The target is a DUF1488 domain-containing protein with this sequence: MEQSLRNFALSHNGQSVTFDIVVQKRAIGCSITRDALERHFWLERGADESHLSKAFGNGQRRITAVAERKALAKGSTHVLITADDFEYR

The starting binder is an antibody Fv: VH: QVQLVQSGAEVKKPGSSVKVSCKASGYSFSSMILSWVRQAPGQGLEYLGIIVISYGEANYNEKFKGRVTITADKSTSTAYMELSSLRSEDTAVYYCARLGHPRSTRGAPPAVWGQGTMVTVSS VL: DVVMTQSPLSLPVTLGQPASISCRSSQSLLGEDGINLLYWFQQRPGQSPRRLIYEASNRDSGVPDRFSGSGSGTDFTLKISRVEAEDVGVYYCMQDLYYPLTFGQGTKLEIK

The site centres on the target strands spanning T18 to V22, R26 to C30 and H78 to L80, bordered by loops and by the helical lysines K70 and K74. At the start, heavy-chain CDR-H3 lies along target T18 to D20, and CDR-H2 covers target V22. Light-chain CDR-L1 faces the lysines and target L80, while CDR-L3 follows the target loop from G75 to T77.

Residues are numbered sequentially along each chain, not by an antibody scheme. All structures and binding changes here are computed predictions, with no laboratory measurement behind them. Each step tests a mutation against the reference, the best design up to that point.

## Step 1: light-chain E32D

Light-chain E32D leaves predicted binding essentially unchanged and is not kept. In CDR-L1, the glutamate forms salt bridges with target K70 and K74, rests against K74 and L80, and hydrogen-bonds to the L80 backbone. Aspartate, one methylene shorter, retains everything except the bridge to K70, which therefore seems to contribute little.

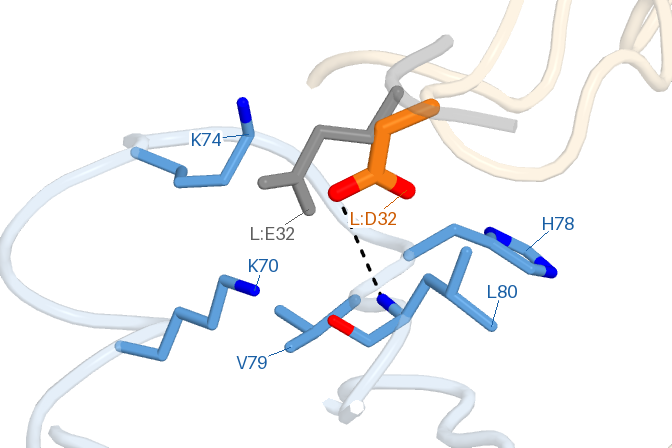
Light-chain E32D, with the old side chain in gray, the new one in orange, and target residues including K70, K74 and L80 in blue. Each close-up shows one of several predicted models, with close polar atoms joined by dashes; the discussion ignores those that don't recur across predictions.

## Step 2: heavy-chain R103D

With heavy-chain R103D, predicted binding is reduced, so arginine stays. This CDR-H3 residue hydrogen-bonds through its backbone to target T18 and D20, lies against T18, F19 and G29, and also bonds to H78. The aspartate variant cannot be placed reliably, leaving its contacts unknown. A short acid plausibly covers less of the strands and is repelled by target D20.

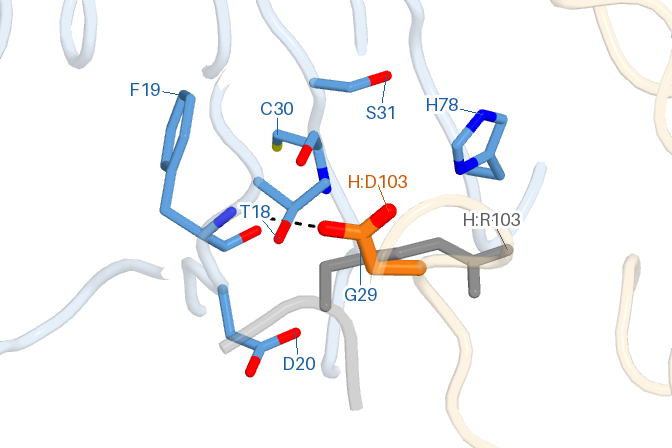
Heavy-chain R103D beside target T18, F19, D20, G29 and H78.

## Step 3: heavy-chain G107N

Heavy-chain G107N makes no appreciable difference to predicted binding, and the reference stands. The CDR-H3 glycine grazes target H12, whereas asparagine finds no lasting partner. Nearby, heavy-chain R103 gains contact with target H78, heavy-chain T105 meets target A9, and heavy-chain R106 pairs its backbone with that of target L10. Light-chain D33 loses its hydrogen bond to target H78, perhaps offsetting these gains.

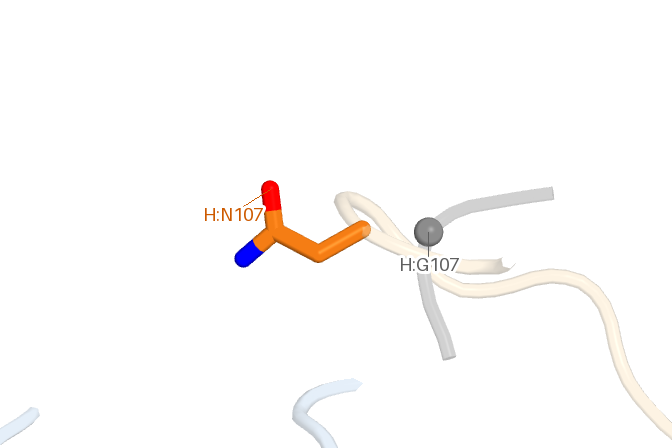
Heavy-chain G107N, with the old binder superposed on the new pose and no target residue near enough to draw.

## Step 4: heavy-chain G100R

Heavy-chain G100R improves predicted binding and gives a new reference. Glycine at this CDR-H3 position has no stable contact with the target, but arginine reaches the backbone of target A27 and hydrogen-bonds to it. A long side chain tipped with donors suits an available strand carbonyl. Heavy-chain Y55 also gains a bond to the target D20 backbone, and heavy-chain S104 meets target F8, so some benefit may be indirect.

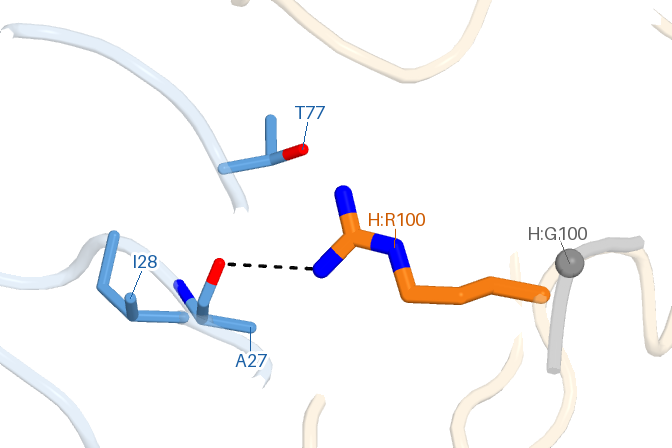
Heavy-chain G100R with target A27, I28 and T77.

## Step 5: heavy-chain G107N

Made alongside R100, heavy-chain G107N leaves the design more likely to bind, by the model, and is carried forward. Asparagine now hydrogen-bonds to target H12, where glycine has no steady partner. Neighbouring heavy-chain R106 settles against target L10 and H12 and bonds to the L10 backbone. The contacts just gained by heavy-chain Y55 and S104 disappear, as does the packing of heavy-chain N59 against target K25.

Only heavy-chain R100 separates this variant from that of step 3. It may position CDR-H3 so that the amide can reach the histidine, showing how a mutation's value can depend on the rest of its loop.

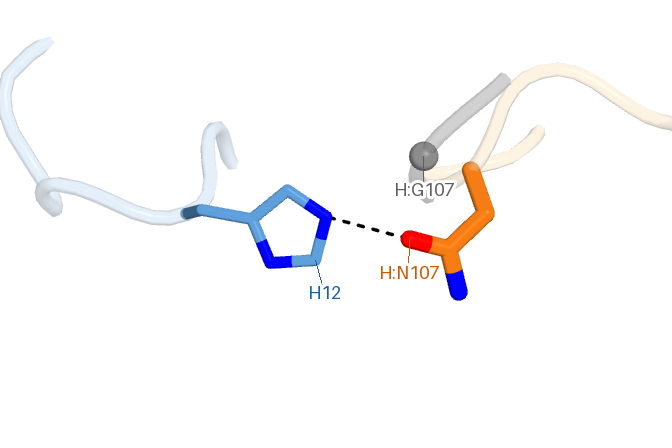
Heavy-chain G107N next to target H12.

## Step 6: light-chain E32D

On the updated reference, light-chain E32D again leaves predicted binding about level and is set aside. Both acids form a salt bridge with target K74, touch L80 and bond to its backbone; aspartate also rests against K74. Neither pairs with K70 here. The carboxylate appears to serve equally well at either length.

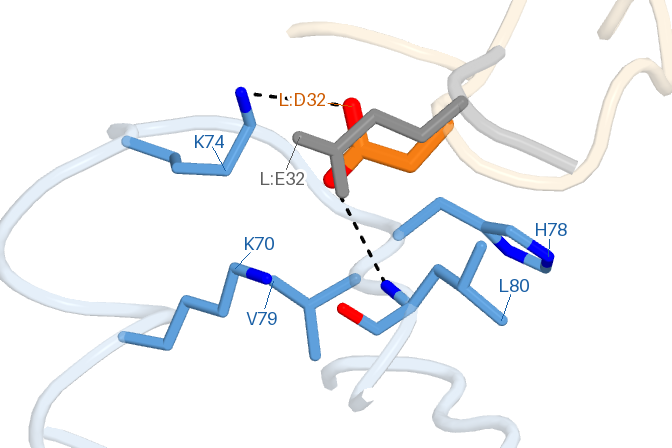
Light-chain E32D among target K70, K74, H78 and L80.

## Step 7: light-chain D96E

After light-chain D96E, predicted binding is much the same, and aspartate is retained. Either residue at this CDR-L3 position hydrogen-bonds through its own backbone to target T77, which probably explains why side-chain length matters little. Added contact between light-chain Y98 and target G75 brings no evident advantage.

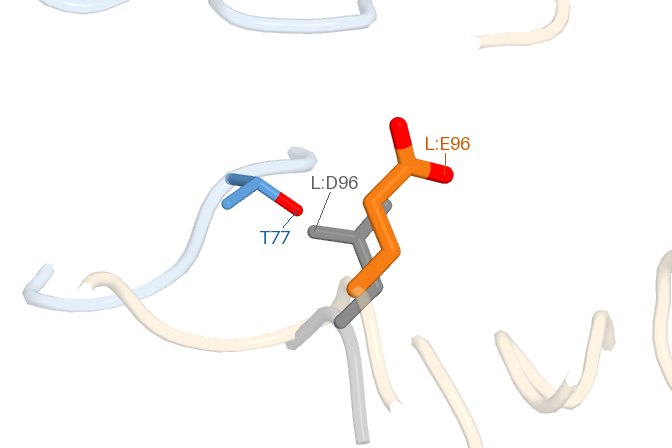
Light-chain D96E beside target T77.

## Step 8: heavy-chain N59D

Heavy-chain N59D is about neutral for predicted binding and is not adopted. The CDR-H2 asparagine only brushes target K25 and R26, while aspartate lies against R26 and forms a salt bridge with it. The charges match, but a surface ion pair often does little more than repay the cost of displacing water, as may happen here.

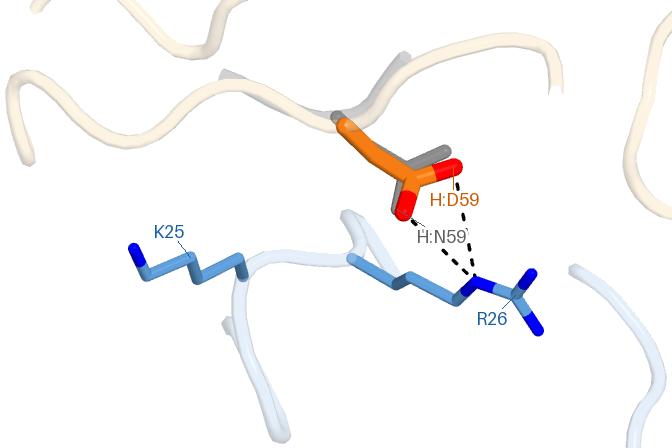
Heavy-chain N59D with target K25 and R26.

## Step 9: heavy-chain R103P

Heavy-chain R103P greatly reduces predicted binding and is rejected. Proline still touches target T18 and F19, but loses the backbone hydrogen bonds to T18, F19 and D20 and the bond to H78. Further along the loop, heavy-chain R106 lets go of target L10. Proline lacks both an amide hydrogen and arginine's reach, so it probably disrupts the pairing with the strand as well as the side-chain contacts.

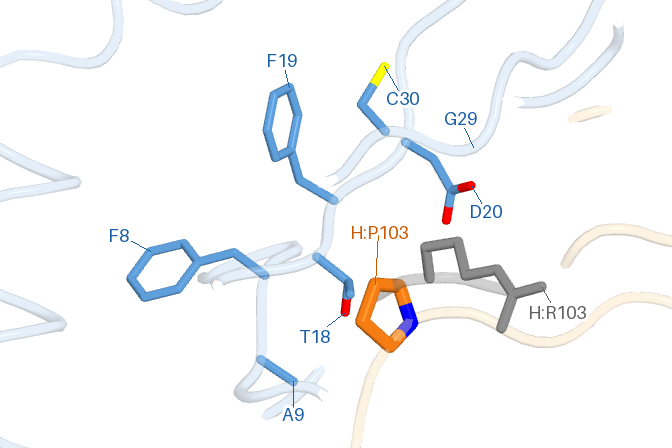
Heavy-chain R103P with target residues including T18, F19, D20 and G29.

## Step 10: heavy-chain R106Y

The heavy-chain R106Y variant is less likely to bind, by the model, and the reference holds. Tyrosine preserves the contact with target L10 and H12, but gives up arginine's hydrogen bond to the L10 backbone and its salt bridge with helical E49. Filling the space seems insufficient without the charged, hydrogen-donating tip.

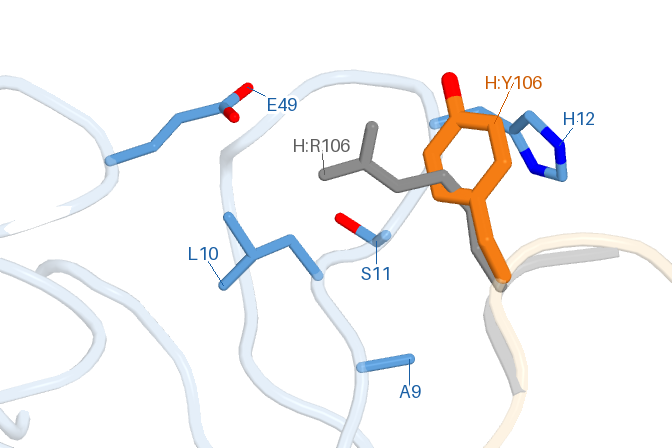
Heavy-chain R106Y near target L10, H12 and E49.

## Step 11: heavy-chain N59W

Heavy-chain N59W lowers predicted binding and is dropped. Tryptophan lies against target K25 and R26, which asparagine only skims, so the contacts alone do not explain the decline. Since the similarly small aspartate is tolerated, the indole may be too bulky to fit without strain.

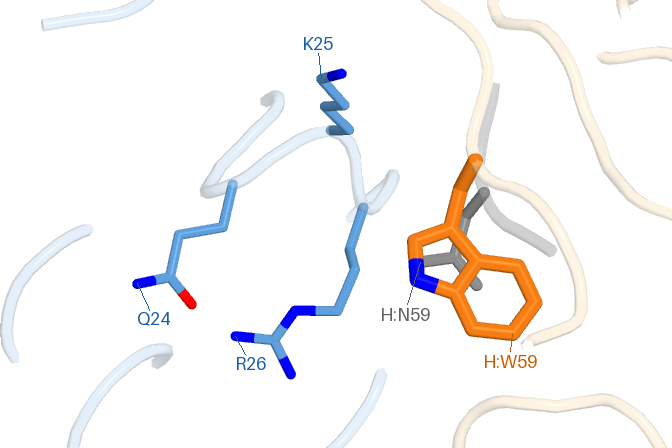
Heavy-chain N59W alongside target Q24, K25 and R26.

## Step 12: heavy-chain E57I

With heavy-chain E57I, predicted binding falls sharply, and glutamate stays. Both residues contact target V22 from CDR-H2, and isoleucine also touches K25. No lost contact accounts for so large an effect. Possibly the negative charge complements target K25 and R26 at a distance, or a beta-branched residue distorts the loop.

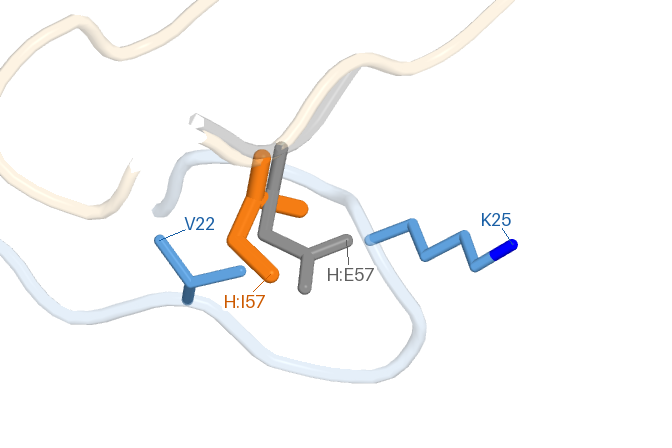
Heavy-chain E57I with target V22 and K25.

## Step 13: heavy-chain P102S

Heavy-chain P102S reduces predicted binding and is not kept. The CDR-H3 proline scarcely meets target D20, whereas serine hydrogen-bonds to it. Other contacts appear too, including a salt bridge from light-chain E32 to target K70. These gains do not explain the outcome; proline's value may lie in restraining the backbone just before heavy-chain R103.

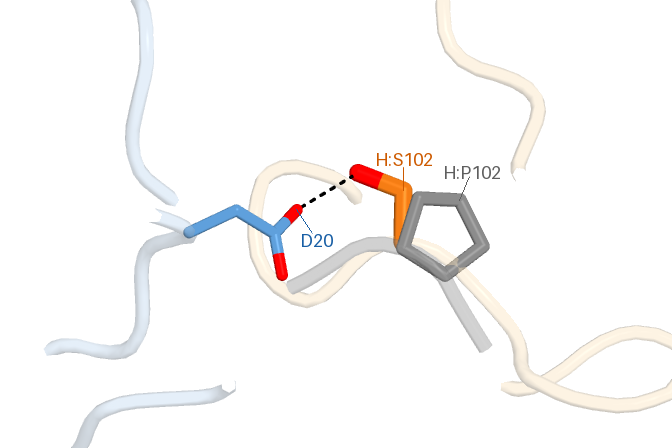
Heavy-chain P102S beside target D20.

## Step 14: light-chain Y99F

Light-chain Y99F makes the design less likely to bind, by the model, so tyrosine remains. Phenylalanine keeps the CDR-L3 ring against target R26 and T77 and adds contact with I28, but the hydrogen bond to the A27 backbone is gone. As the residues differ only by a hydroxyl, that bond is the likely source of tyrosine's advantage.

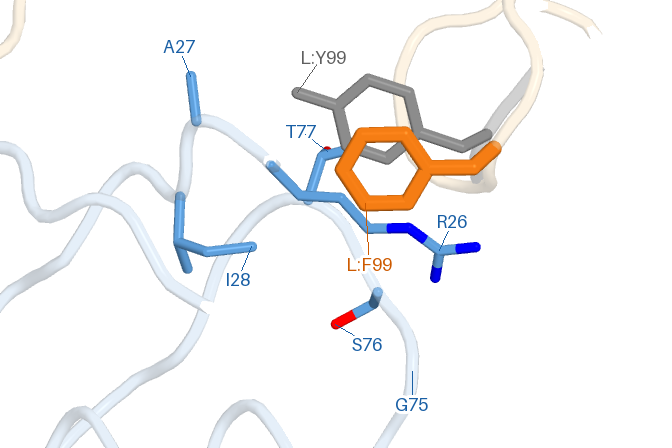
Light-chain Y99F among target R26, A27, I28 and T77.

## Step 15: heavy-chain P102Y

For heavy-chain P102Y, predicted binding is greatly reduced, and the mutation is discarded. Tyrosine makes fuller contact with target D20 than proline does, and heavy-chain S104 gains contacts with target F8 and D20. However, heavy-chain R103 loses its packing against target F19, and heavy-chain R106 releases target L10. Together with the serine result, this suggests that removing proline unsettles the loop and added bulk displaces it further.

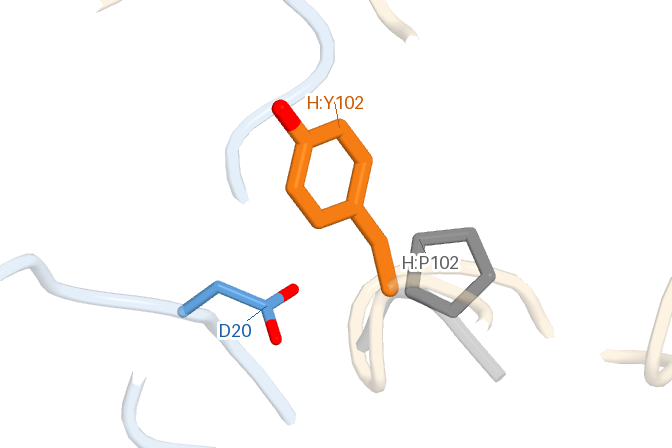
Heavy-chain P102Y next to target D20.

## Step 16: light-chain L37Y

With light-chain L37Y, predicted binding is improved, and the variant becomes the reference. Leucine and tyrosine both rest against target H78 from CDR-L1, but a flat aromatic ring may fit the imidazole better than a branched aliphatic group. Heavy-chain Y55 also regains its bond to the target D20 backbone, and light-chain E32 its salt bridge with target K70. Both appear with heavy-chain P102S too, so they are unlikely to explain the improvement alone.

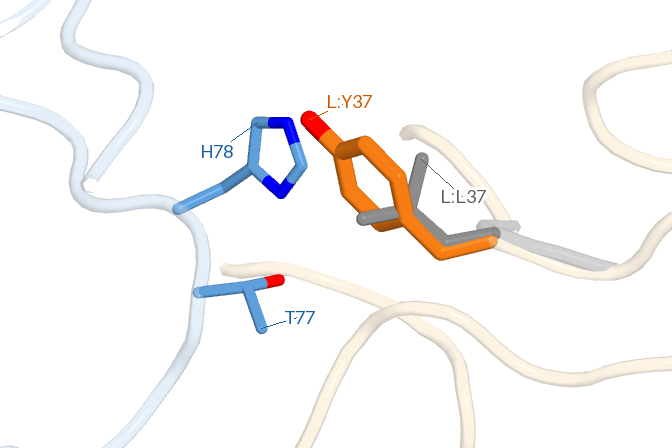
Light-chain L37Y with target T77 and H78.

## Step 17: heavy-chain R103P

Repeated with light-chain Y37 in place, heavy-chain R103P again makes the design far less likely to bind, by the model, and is rejected. Proline touches target N7, F19 and D20 but forms none of arginine's hydrogen bonds. Heavy-chain Y55 and R106 also lose their bonds to the target backbone. The light-chain gain apparently cannot compensate for a loosened CDR-H3.

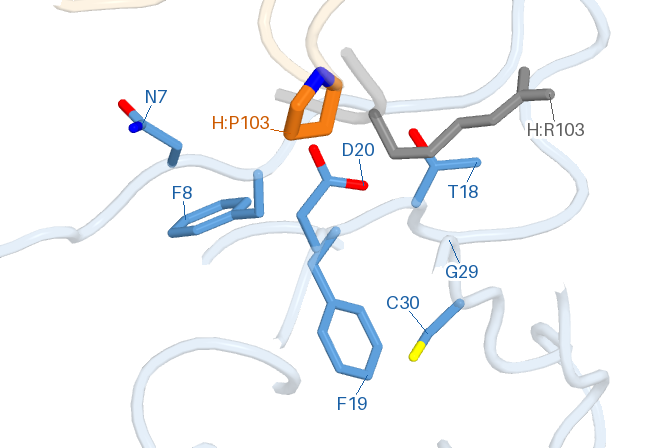
Heavy-chain R103P with target residues including N7, T18, F19 and D20.

## The resulting design

The best design of the series carries heavy-chain G100R/G107N and light-chain L37Y. Its predicted binding is greatly improved over the start, and its interface is modelled with confidence.

Its sequence is: VH: QVQLVQSGAEVKKPGSSVKVSCKASGYSFSSMILSWVRQAPGQGLEYLGIIVISYGEANYNEKFKGRVTITADKSTSTAYMELSSLRSEDTAVYYCARLRHPRSTRNAPPAVWGQGTMVTVSS VL: DVVMTQSPLSLPVTLGQPASISCRSSQSLLGEDGINYLYWFQQRPGQSPRRLIYEASNRDSGVPDRFSGSGSGTDFTLKISRVEAEDVGVYYCMQDLYYPLTFGQGTKLEIK

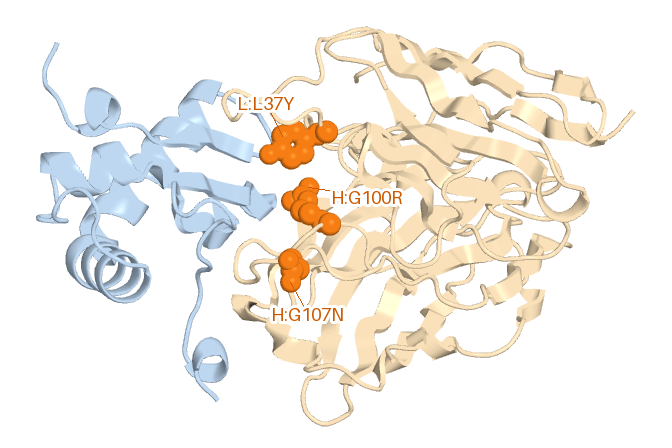
The final complex, with the target in pale blue, the binder in pale orange and the side chains that differ from the start as orange spheres.

## What the target wants

The predictions favor a binder that hydrogen-bonds to the target's backbone and keeps CDR-H3 seated along T18 to D20. They prefer arginine at heavy-chain 103 for that strand and target H78, at heavy-chain 100 to reach target A27, and at heavy-chain 106 to engage target L10 and E49. Heavy-chain P102 probably holds the loop's shape, and heavy-chain N107 helps at target H12 once R100 is present.

On the light chain, they favor tyrosine at 37 against target H78 and at 99, where the hydroxyl reaches the target A27 backbone. Either acid serves at light-chain 32, facing target K74, and at light-chain 96, whose backbone meets target T77. In CDR-H2, they support glutamate at heavy-chain 57 and a small polar or acidic residue at 59.

The changes to avoid, by the model, are proline or aspartate at heavy-chain 103, serine or tyrosine at 102, tyrosine at 106, isoleucine at 57 and tryptophan at 59, along with loss of the light-chain Y99 hydroxyl. Several of these add contacts while reducing predicted binding, so extra contact seems a poor trade for loop shape, complementary charge or a hydrogen bond to the target's backbone.